# Reading a minibinder interface through its side chains

The target was a bacterial protein of the translational machinery, or possibly one domain of it.

Target sequence: MNNYVVWLDSKDAHIFSLKTTGIEKTHLKKSESDHHRTPKSDMHKDKNAEPYYHHLAERLKDADQVLLMGPGLAKTHFKDYLDSHEANTLAKKIIGIETVEKMTENQIMASARKFFKHYDLFNSPI

Starting minibinder: SRRQRRLRAYLRRFIEGIEMVARAFPRHRPRFAALAAEARALLARRSDISKEEVLGIYDAYDALLIREGLDGIYPLEPLRRMRAQLAAV

Predicted starting complex, target first:
């Protein structure tokens, strides 16, 4: 069972894999656009978060269950991205989306353990 | 009976879940602990318990998670699936 928790905002995703062999942690930054000191034209603005969501989705491709966490709309936008591009695959693996303020790594992991333990308890056969 | 054992298994699973929530969230504990006590009293009954009584406990938990704003951390879908299985007992 490959359980993932992702804490993300518009700039960063912190990916925690809760595998039976232990916890693996990965940090994914939204790609910084390559800002050259160009003419007045603002042609290279990074207004599109799709490359960020694409890379995040690739890191989650072996997930069985995913919990998304974060303070703002990025988690919702990522879910919308998945619904558009991964509707029959990873989008269906998103089993929770929680709005939270800033959290330490320990707080993220503690919350995720509560979530997955309770989820599995009610998702297991009697 | 086999039916009574199944109903009591659903009730025990419920008790494990709600007590987990009560331990995890001290601010919310009195309300979850009260419902847990109701469930434990039902489990302790020597006579038969009804399916409707166990379903009522599940429905109360569903509503309590929503009222306390914990349904993001504890999604309702698995609870509702288990309730549907219980309804078929």
């Amino acid at each position: 069972m490959n359980n993932y928790v992702v804490w993300l905002d518009s700039k960063d995703a912190h990916i925690f894999s809760l595998k039976t062999t232990g916890i693996e942690k990965t940090h994914l930054k939204k790609s910084e656009s390559d800002h050259h000191r160009t003419p007045k034209s603002d042609m290279h603005k990074d207004k599109n978060a799709e490359p960020y969501y694409h890379h995040l989705a690739e890191r989650l491709k072996d997930a069985d269950q995913v919990l998304l966490m974060g303070p703002g709309l990025a988690k919702t936008h990522f879910k919308d991205y998945l619904d558009s591009h991964e509707a029959n695959t990873l989008a269906k693996k998103i089993i929770g989306i929680e709005t939270v303020e800033k959290m330490t790594e320990n707080q993220i992991m503690a919350s995720a353990r509560k979530f997955f333990k309770h989820y599995d308890l009610f998702n297991s056969p009697i | 009976s086999r039916r009574q054992r199944r109903l009591r298994a659903y009730l025990r699973r419920f008790i494990e879940g709600i007590e987990m929530v009560a331990r995890a969230f001290p601010r919310h504990r009195p309300r979850f602990a009260a419902l847990a006590a109701e469930a434990r009293a039902l489990l302790a009954r020597r006579s038969d318990i009804s399916k409707e009584e166990v379903l009522g406990i599940y429905d109360a938990y569903d509503a309590l998670l929503i009222r306390e704003g914990l349904d993001g951390i504890y999604p309702l879908e698995p609870l509702r699936r288990m309730r549907a299985q219980l309804a078929a007992v």

All structures and binding changes described here were predicted by a computer model, and none was measured.

## The first helix and its partners

The first mutant combined R13E+A24L+Y58I. In the binder's first helix, R13 hydrogen-bonded to the backbone of target L121, S124 and P125 and leaned on L121 and I126, while A24 rested against target K114. Y58, in the binder's third helix, only grazed target F122. Compared with the starting design, predicted binding was far worse, and the model found no convincing placement for the binder. Glutamate cannot donate hydrogen bonds as arginine does, which made R13E a plausible cause, although its effect could not be separated from the other two.

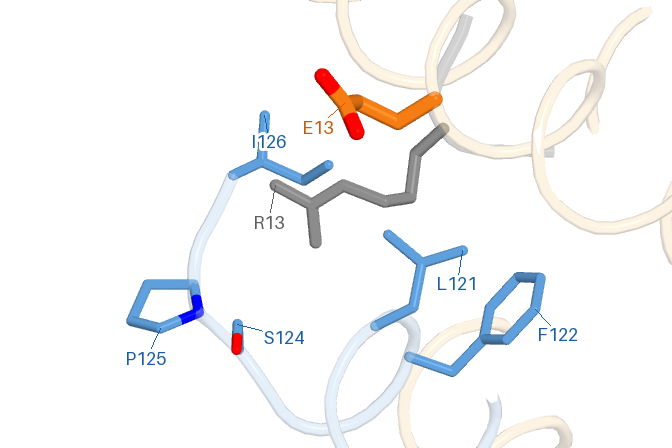
R13E overlaid on the earlier pose, with the old side chain in gray, the new one in orange, and target L121, F122, S124, P125 and I126 in blue. Only one of the repeated predictions is pictured each time, with dashes for its possible hydrogen bonds; only those that persist from model to model count as bonds in the text.

R13Y changed only that arginine, with its hydrogen bonds to the end of the target chain. Predicted affinity fell sharply, again without a reliable bound structure. Tyrosine has a hydroxyl to donate, but one donor on a rigid ring probably could not replace a flexible side chain able to reach several backbone carbonyls at once.

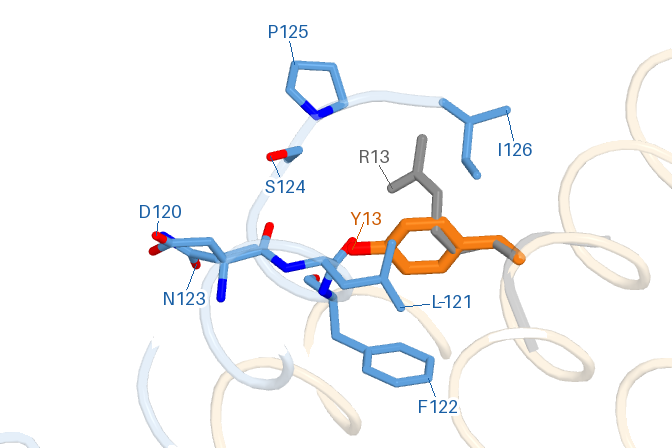
R13Y overlaid on the earlier pose, beside target residues D120 through I126.

Y10L+G17H+Y74E altered two first-helix positions and a loop. Binder Y10 lay against target I126, G17 sat just within reach of target H118, L121 and F122, and the loop's Y74 contacted target K114 and H118. This mutant was expected to bind much less strongly than the starting design. Its position on the target was too uncertain to interpret. Losing two aromatic rings could have hurt, as could putting a histidine where glycine had needed almost no room.

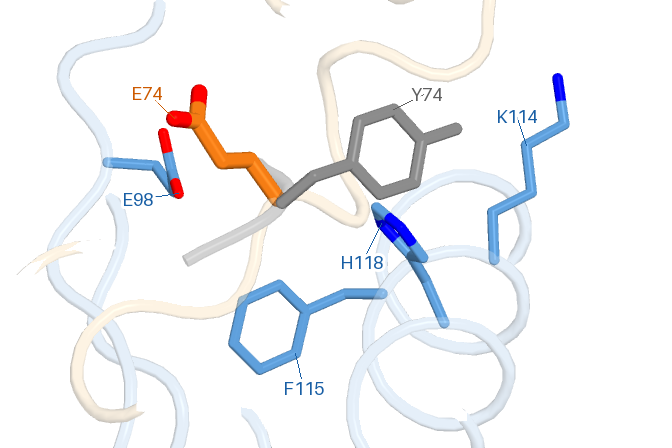
Y74E with target E98, K114, F115 and H118.

## Around the target's aromatic residues

P75M replaced a binder loop proline that nestled against target F115 and Y119. As a binder, the mutant was predicted to be on par with the starting design, and it was not kept. Methionine held on to target F115 and traded Y119 for G96, while binder R13 and F14 gained contact with target F122. The gains and losses may simply have balanced.

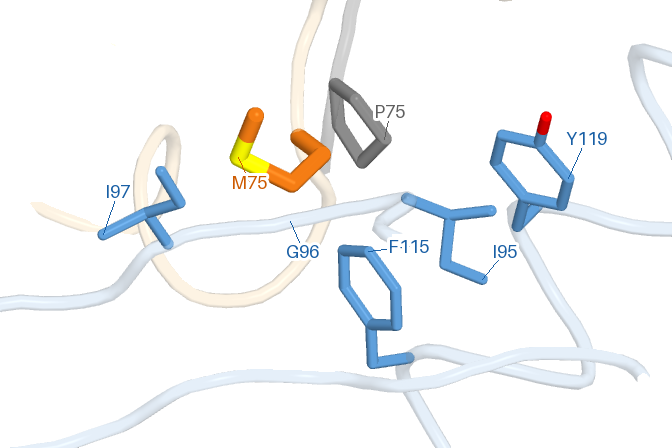
P75M with target I95, G96, I97, F115 and Y119.

F14V shrank a first-helix phenylalanine that only brushed target F122. Against the starting design, computed binding was better, and this mutant became the working design, the base for further substitutions. Valine made fuller contact with target F122, and neighboring binder R13 now touched that ring too. A smaller side chain may have let the helix settle more comfortably against it.

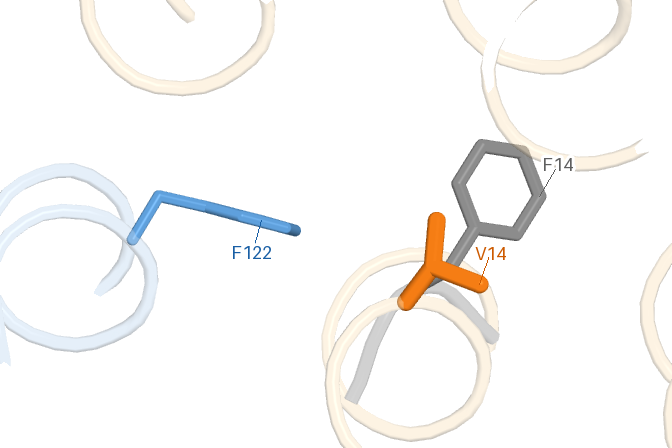
F14V beside target F122.

Next came I18L+F25Q+L79R. Binder I18, in the first helix, had no persistent target contact, F25 in the following loop lay against target K114, and L79 in the fourth helix met target F122. Predicted affinity went down, so the working design stayed. Arginine still reached target F122, but binder V14 lost its contact there. Neither L18 nor Q25 engaged the target steadily, although binder I73 picked up target E98. A charge beside an aromatic patch and the lost contact with target K114 were both plausible costs.

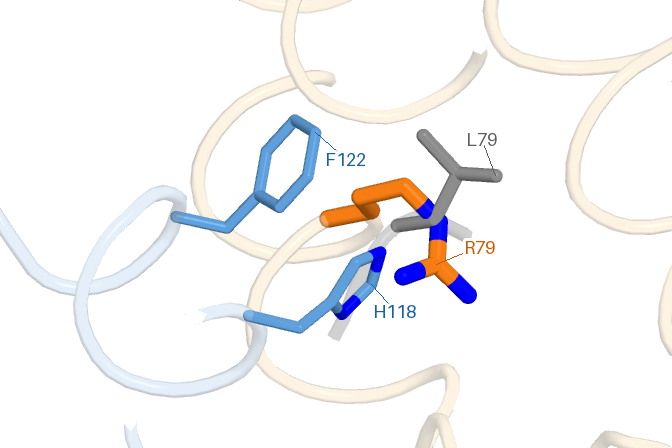
L79R with target H118 and F122.

M20K put a positive charge in the first helix, where methionine had rested on target K117 and H118. The mutant was predicted to bind more strongly than the working design, and the substitution was carried forward. The lysine itself had no consistent partner in this model. Elsewhere, binder I73 gained a backbone-to-backbone hydrogen bond with target F115, and binder P75 settled against target H118 and hydrogen-bonded to it through its backbone. Binder Y61 lost its packing against that histidine. The benefit may have come indirectly through a better-seated loop, since the lysine's own contacts did not explain it.

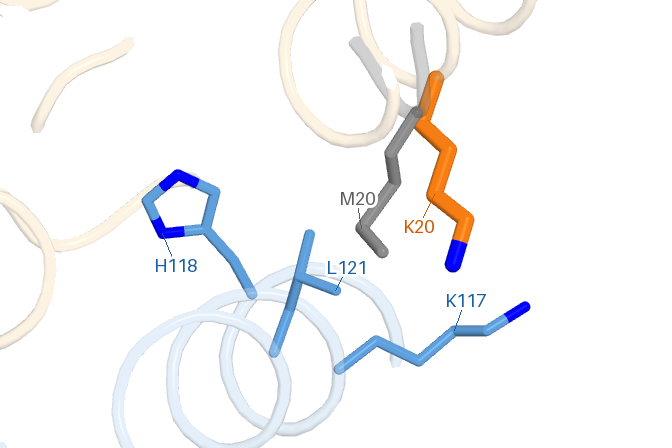
M20K with target K117, H118 and L121.

G72W+P75I+P78Y added bulk to that loop and the fourth helix. Binder G72 skimmed target E98 and F115, P75 contacted target F115, H118 and Y119, and P78 sat against target Y119 and F122. In modelled binding, the mutant was far inferior to the working design, and no dependable complex emerged. Glycine permits unusual backbone angles and proline restricts them, so the substitutions may have reshaped this segment as well as crowding it.

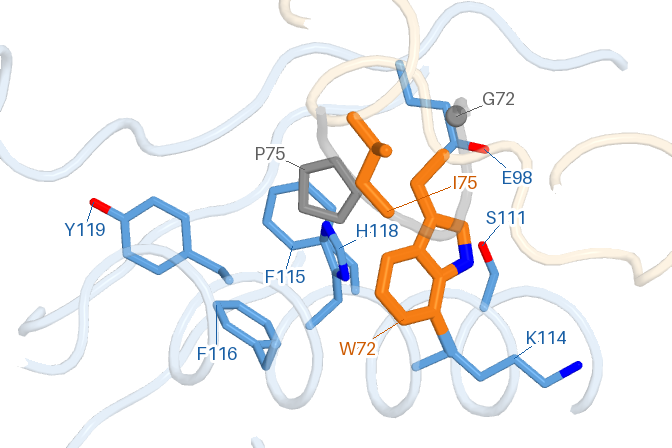
P75I and G72W with target E98, S111, K114, F115, F116, H118 and Y119.

## From target K114 to the tail

Y10F+A24E+F25E worked on both ends of the first helix's contact face. Binder Y10 touched target I126, while A24 and the loop residue F25 both touched target K114. Relative to the working design, predicted binding was better, and all three substitutions were kept. F10 and E24 preserved the earlier contacts, and E25 formed a salt bridge with target K114. Pairing the lysine with a negative charge was an appealing explanation, though this mutant alone could not apportion the credit.

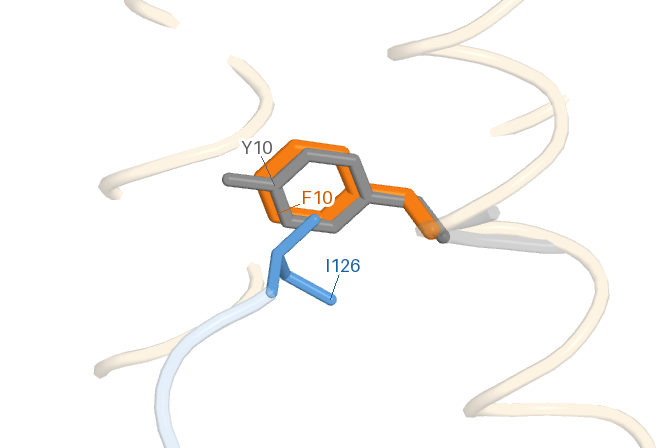
Y10F beside target I126.

V14L lengthened the binder side chain that lay against target F122. Computed affinity stayed about flat, and valine remained. Leucine reached the same ring, suggesting that this position accommodated either branched aliphatic residue more easily than the original phenylalanine.

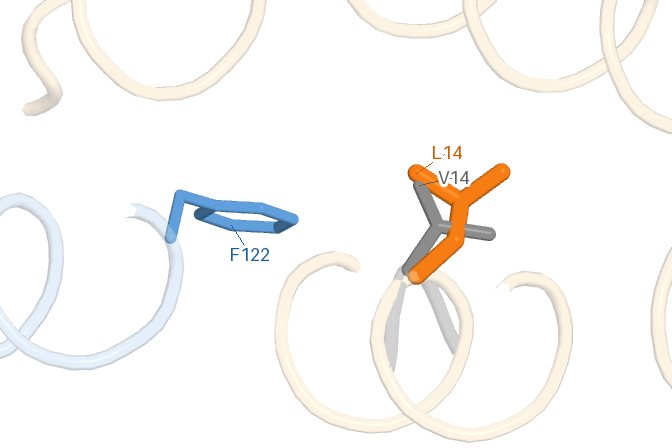
V14L beside target F122.

G17E added an acidic side chain to the first helix, where glycine made only glancing contact with target L121 and F122. The mutant was expected to bind far less strongly than the working design, and the model could not place it reliably. Glycine's value here probably lay in the space it left for the target. That would also fit the earlier mutant containing G17H, although burying a charge could have been an added cost for glutamate.

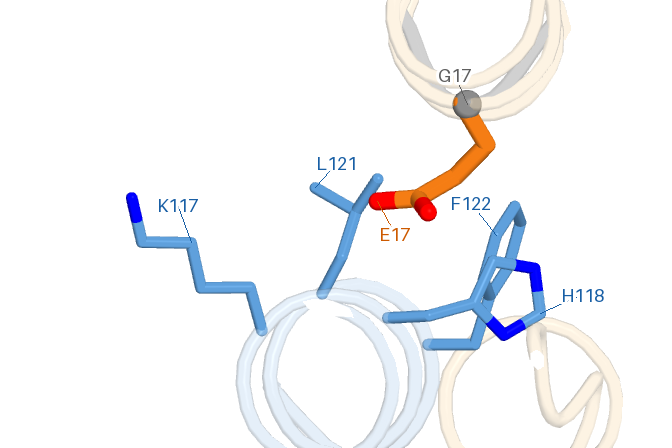
G17E overlaid on the earlier pose, with target K117, H118, L121 and F122.

Y74T removed the ring in the binder loop that lay across target K114 and H118. Predicted binding was on par with the working design, which kept its tyrosine. Threonine still touched target H118, and that histidine gained a contact from binder K20 and a hydrogen bond from E24. Binder I73 also reached target S111. However, the hydrogen bonds from binder Y61 and P75 to target H118, and from I73 to target F115, disappeared. The interface seemed to exchange one set of contacts for another of similar worth.

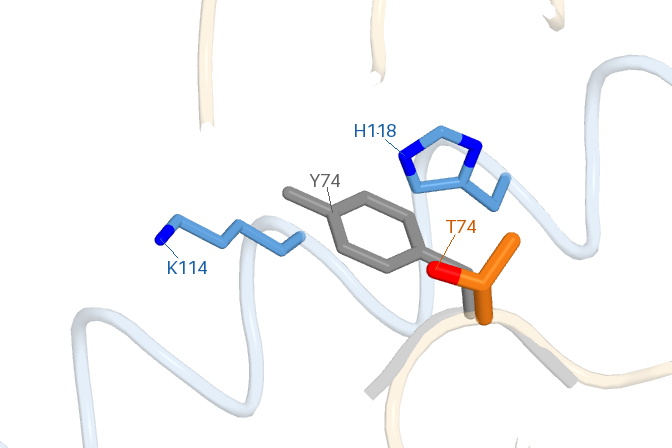
Y74T with target K114 and H118.

R13F replaced the binder arginine that hydrogen-bonded to the target's backbone and by now lay along target L121, F122 and I126. Set against the working design, the computed result was far worse, with no trustworthy bound arrangement. Phenylalanine offers hydrophobic surface but no side-chain hydrogen bond donor. Together with R13Y, this suggested that an aromatic ring could not make up for arginine's polar contacts.

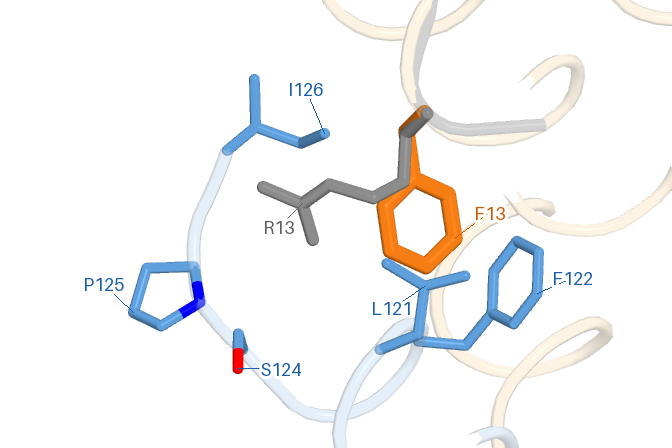
R13F overlaid on the earlier pose, with target L121, F122, S124, P125 and I126.

## The fourth helix and its leading loop

P75H+P78M+L79G changed the binder surface covering the target's aromatic cluster. P75 met target F115, H118 and Y119, P78 met target Y119 and F122, and L79 also touched F122. Predicted affinity dropped steeply, and the model settled on no clear binding mode. Both mutants that removed the two prolines had now fared badly, but neither isolated them. Here, glycine could also have left a cavity and loosened the helix.

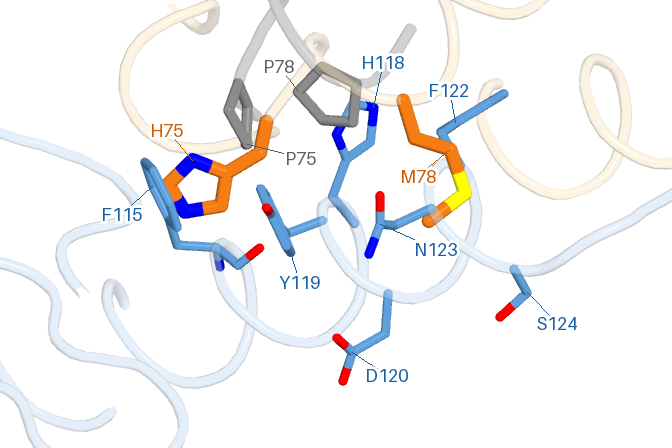
P75H and P78M overlaid on the earlier pose, with target residues including F115, H118, Y119 and F122.

L79M changed only the fourth-helix leucine beside target F122. The mutant was predicted to bind about as strongly as the working design and was not adopted. Methionine maintained the contact, presumably because it supplied a similar amount of hydrophobic surface.

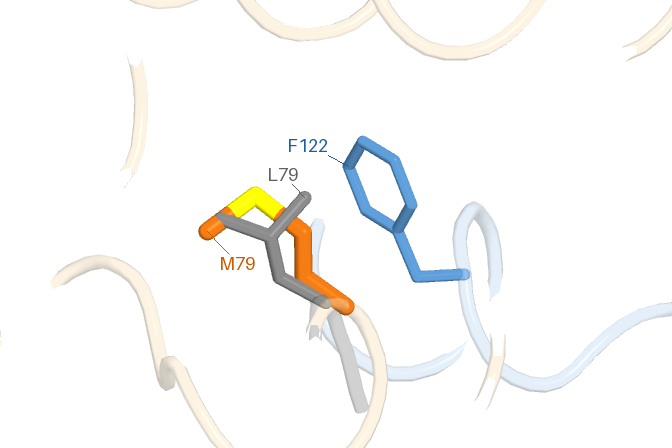
L79M beside target F122.

## Charged positions on the binder

E25R reversed the charge of the binder loop residue that formed the salt bridge with target K114. In predicted binding, the mutant was inferior to the working design. Arginine placed a positive charge near the lysine, binder Y74 lost contact with that same residue, and binder I73 lost its backbone hydrogen bond to target F115. Repulsion probably replaced attraction and unsettled the nearby contacts, which supported a role for the acidic side chain.

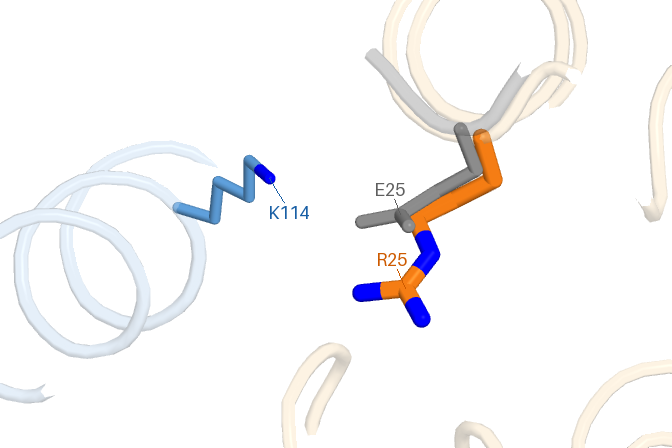
E25R beside target K114.

R40E reversed a charge in the binder's second helix, at a position with no lasting target contact. Compared with the working design, modelled binding was roughly equivalent, and arginine stayed. Glutamate did not engage the target either, so charge appeared to matter little this far from a partner.

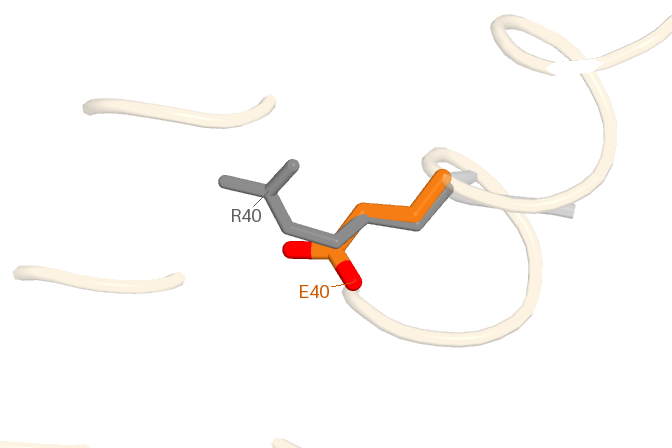
R40E, with no target residue close enough to be drawn.

R13K+E25Q+L79I exchanged three binder residues for close chemical relatives. R13 held the backbone of target L121, S124 and P125, E25 paired with target K114, and L79 touched target F122. Predicted affinity went down, and the mutant was set aside. Lysine kept the hydrophobic contacts and the bond to the backbone of target L121, and it hydrogen-bonded to S124, but the backbone bonds to S124 and P125 were gone. Q25 merely brushed target K114, while I79 touched target H118 and F122. In the binder loop, I73 and P75 lost their backbone hydrogen bonds, and Y74 lost target K114. A looser hold on the tail and the missing salt bridge could both have contributed.

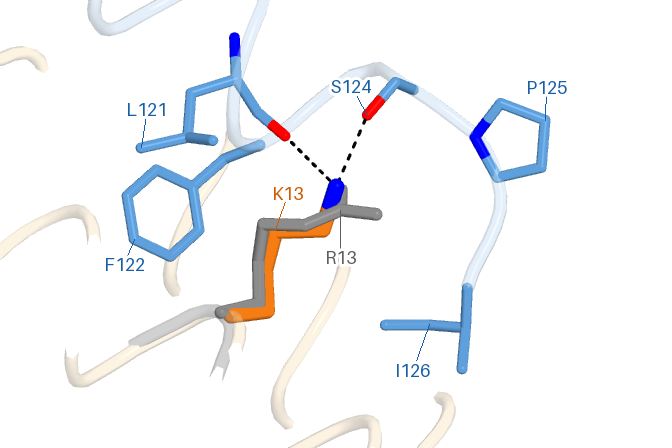
R13K with target L121, F122, S124, P125 and I126.

## The interface as a whole

The best design carried Y10F+F14V+M20K+A24E+F25E. It was predicted to bind far better than the starting minibinder, and its interface was modelled with confidence.

Final sequence: SRRQRRLRAFLRRVIEGIEKVAREEPRHRPRFAALAAEARALLARRSDISKEEVLGIYDAYDALLIREGLDGIYPLEPLRRMRAQLAAV

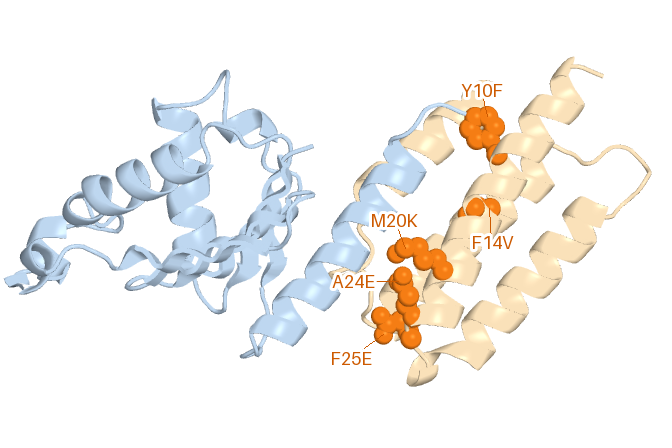
The whole final complex, with the target in pale blue, the binder in pale orange, and side chains that differ from the start as orange spheres.

At the target's tail, the predictions favored arginine at binder position 13, where it could hydrogen-bond to the backbone of target L121, S124 and P125. Aromatic replacements were very costly even on their own, and glutamate and lysine appeared only in combinations that lost ground. Around target F122 and I126, the preferred binder surface was hydrophobic: valine or leucine at 14 and leucine or methionine at 79, alongside F10 and M82. Position 17 was best left as glycine among the residues tried.

Along the target helix, the favored design laid binder P75 and P78 over the aromatic cluster. Hydrogen bonds ran from binder I73 to target F115, from Y61 and P75 to target H118, and from R81 to target Y119 and N123. Binder position 74 accepted tyrosine or threonine. Lysine was preferred to methionine at 20 and touched target K117 in the final model, while glutamates at 24 and 25 suited target K114.

The predictions argued against a positive charge at binder position 25, an aromatic ring at 13 and a large side chain at 17. With less certainty, since the evidence came from combined substitutions, they also argued against replacing both prolines or giving up the hydrophobic side chain at 79.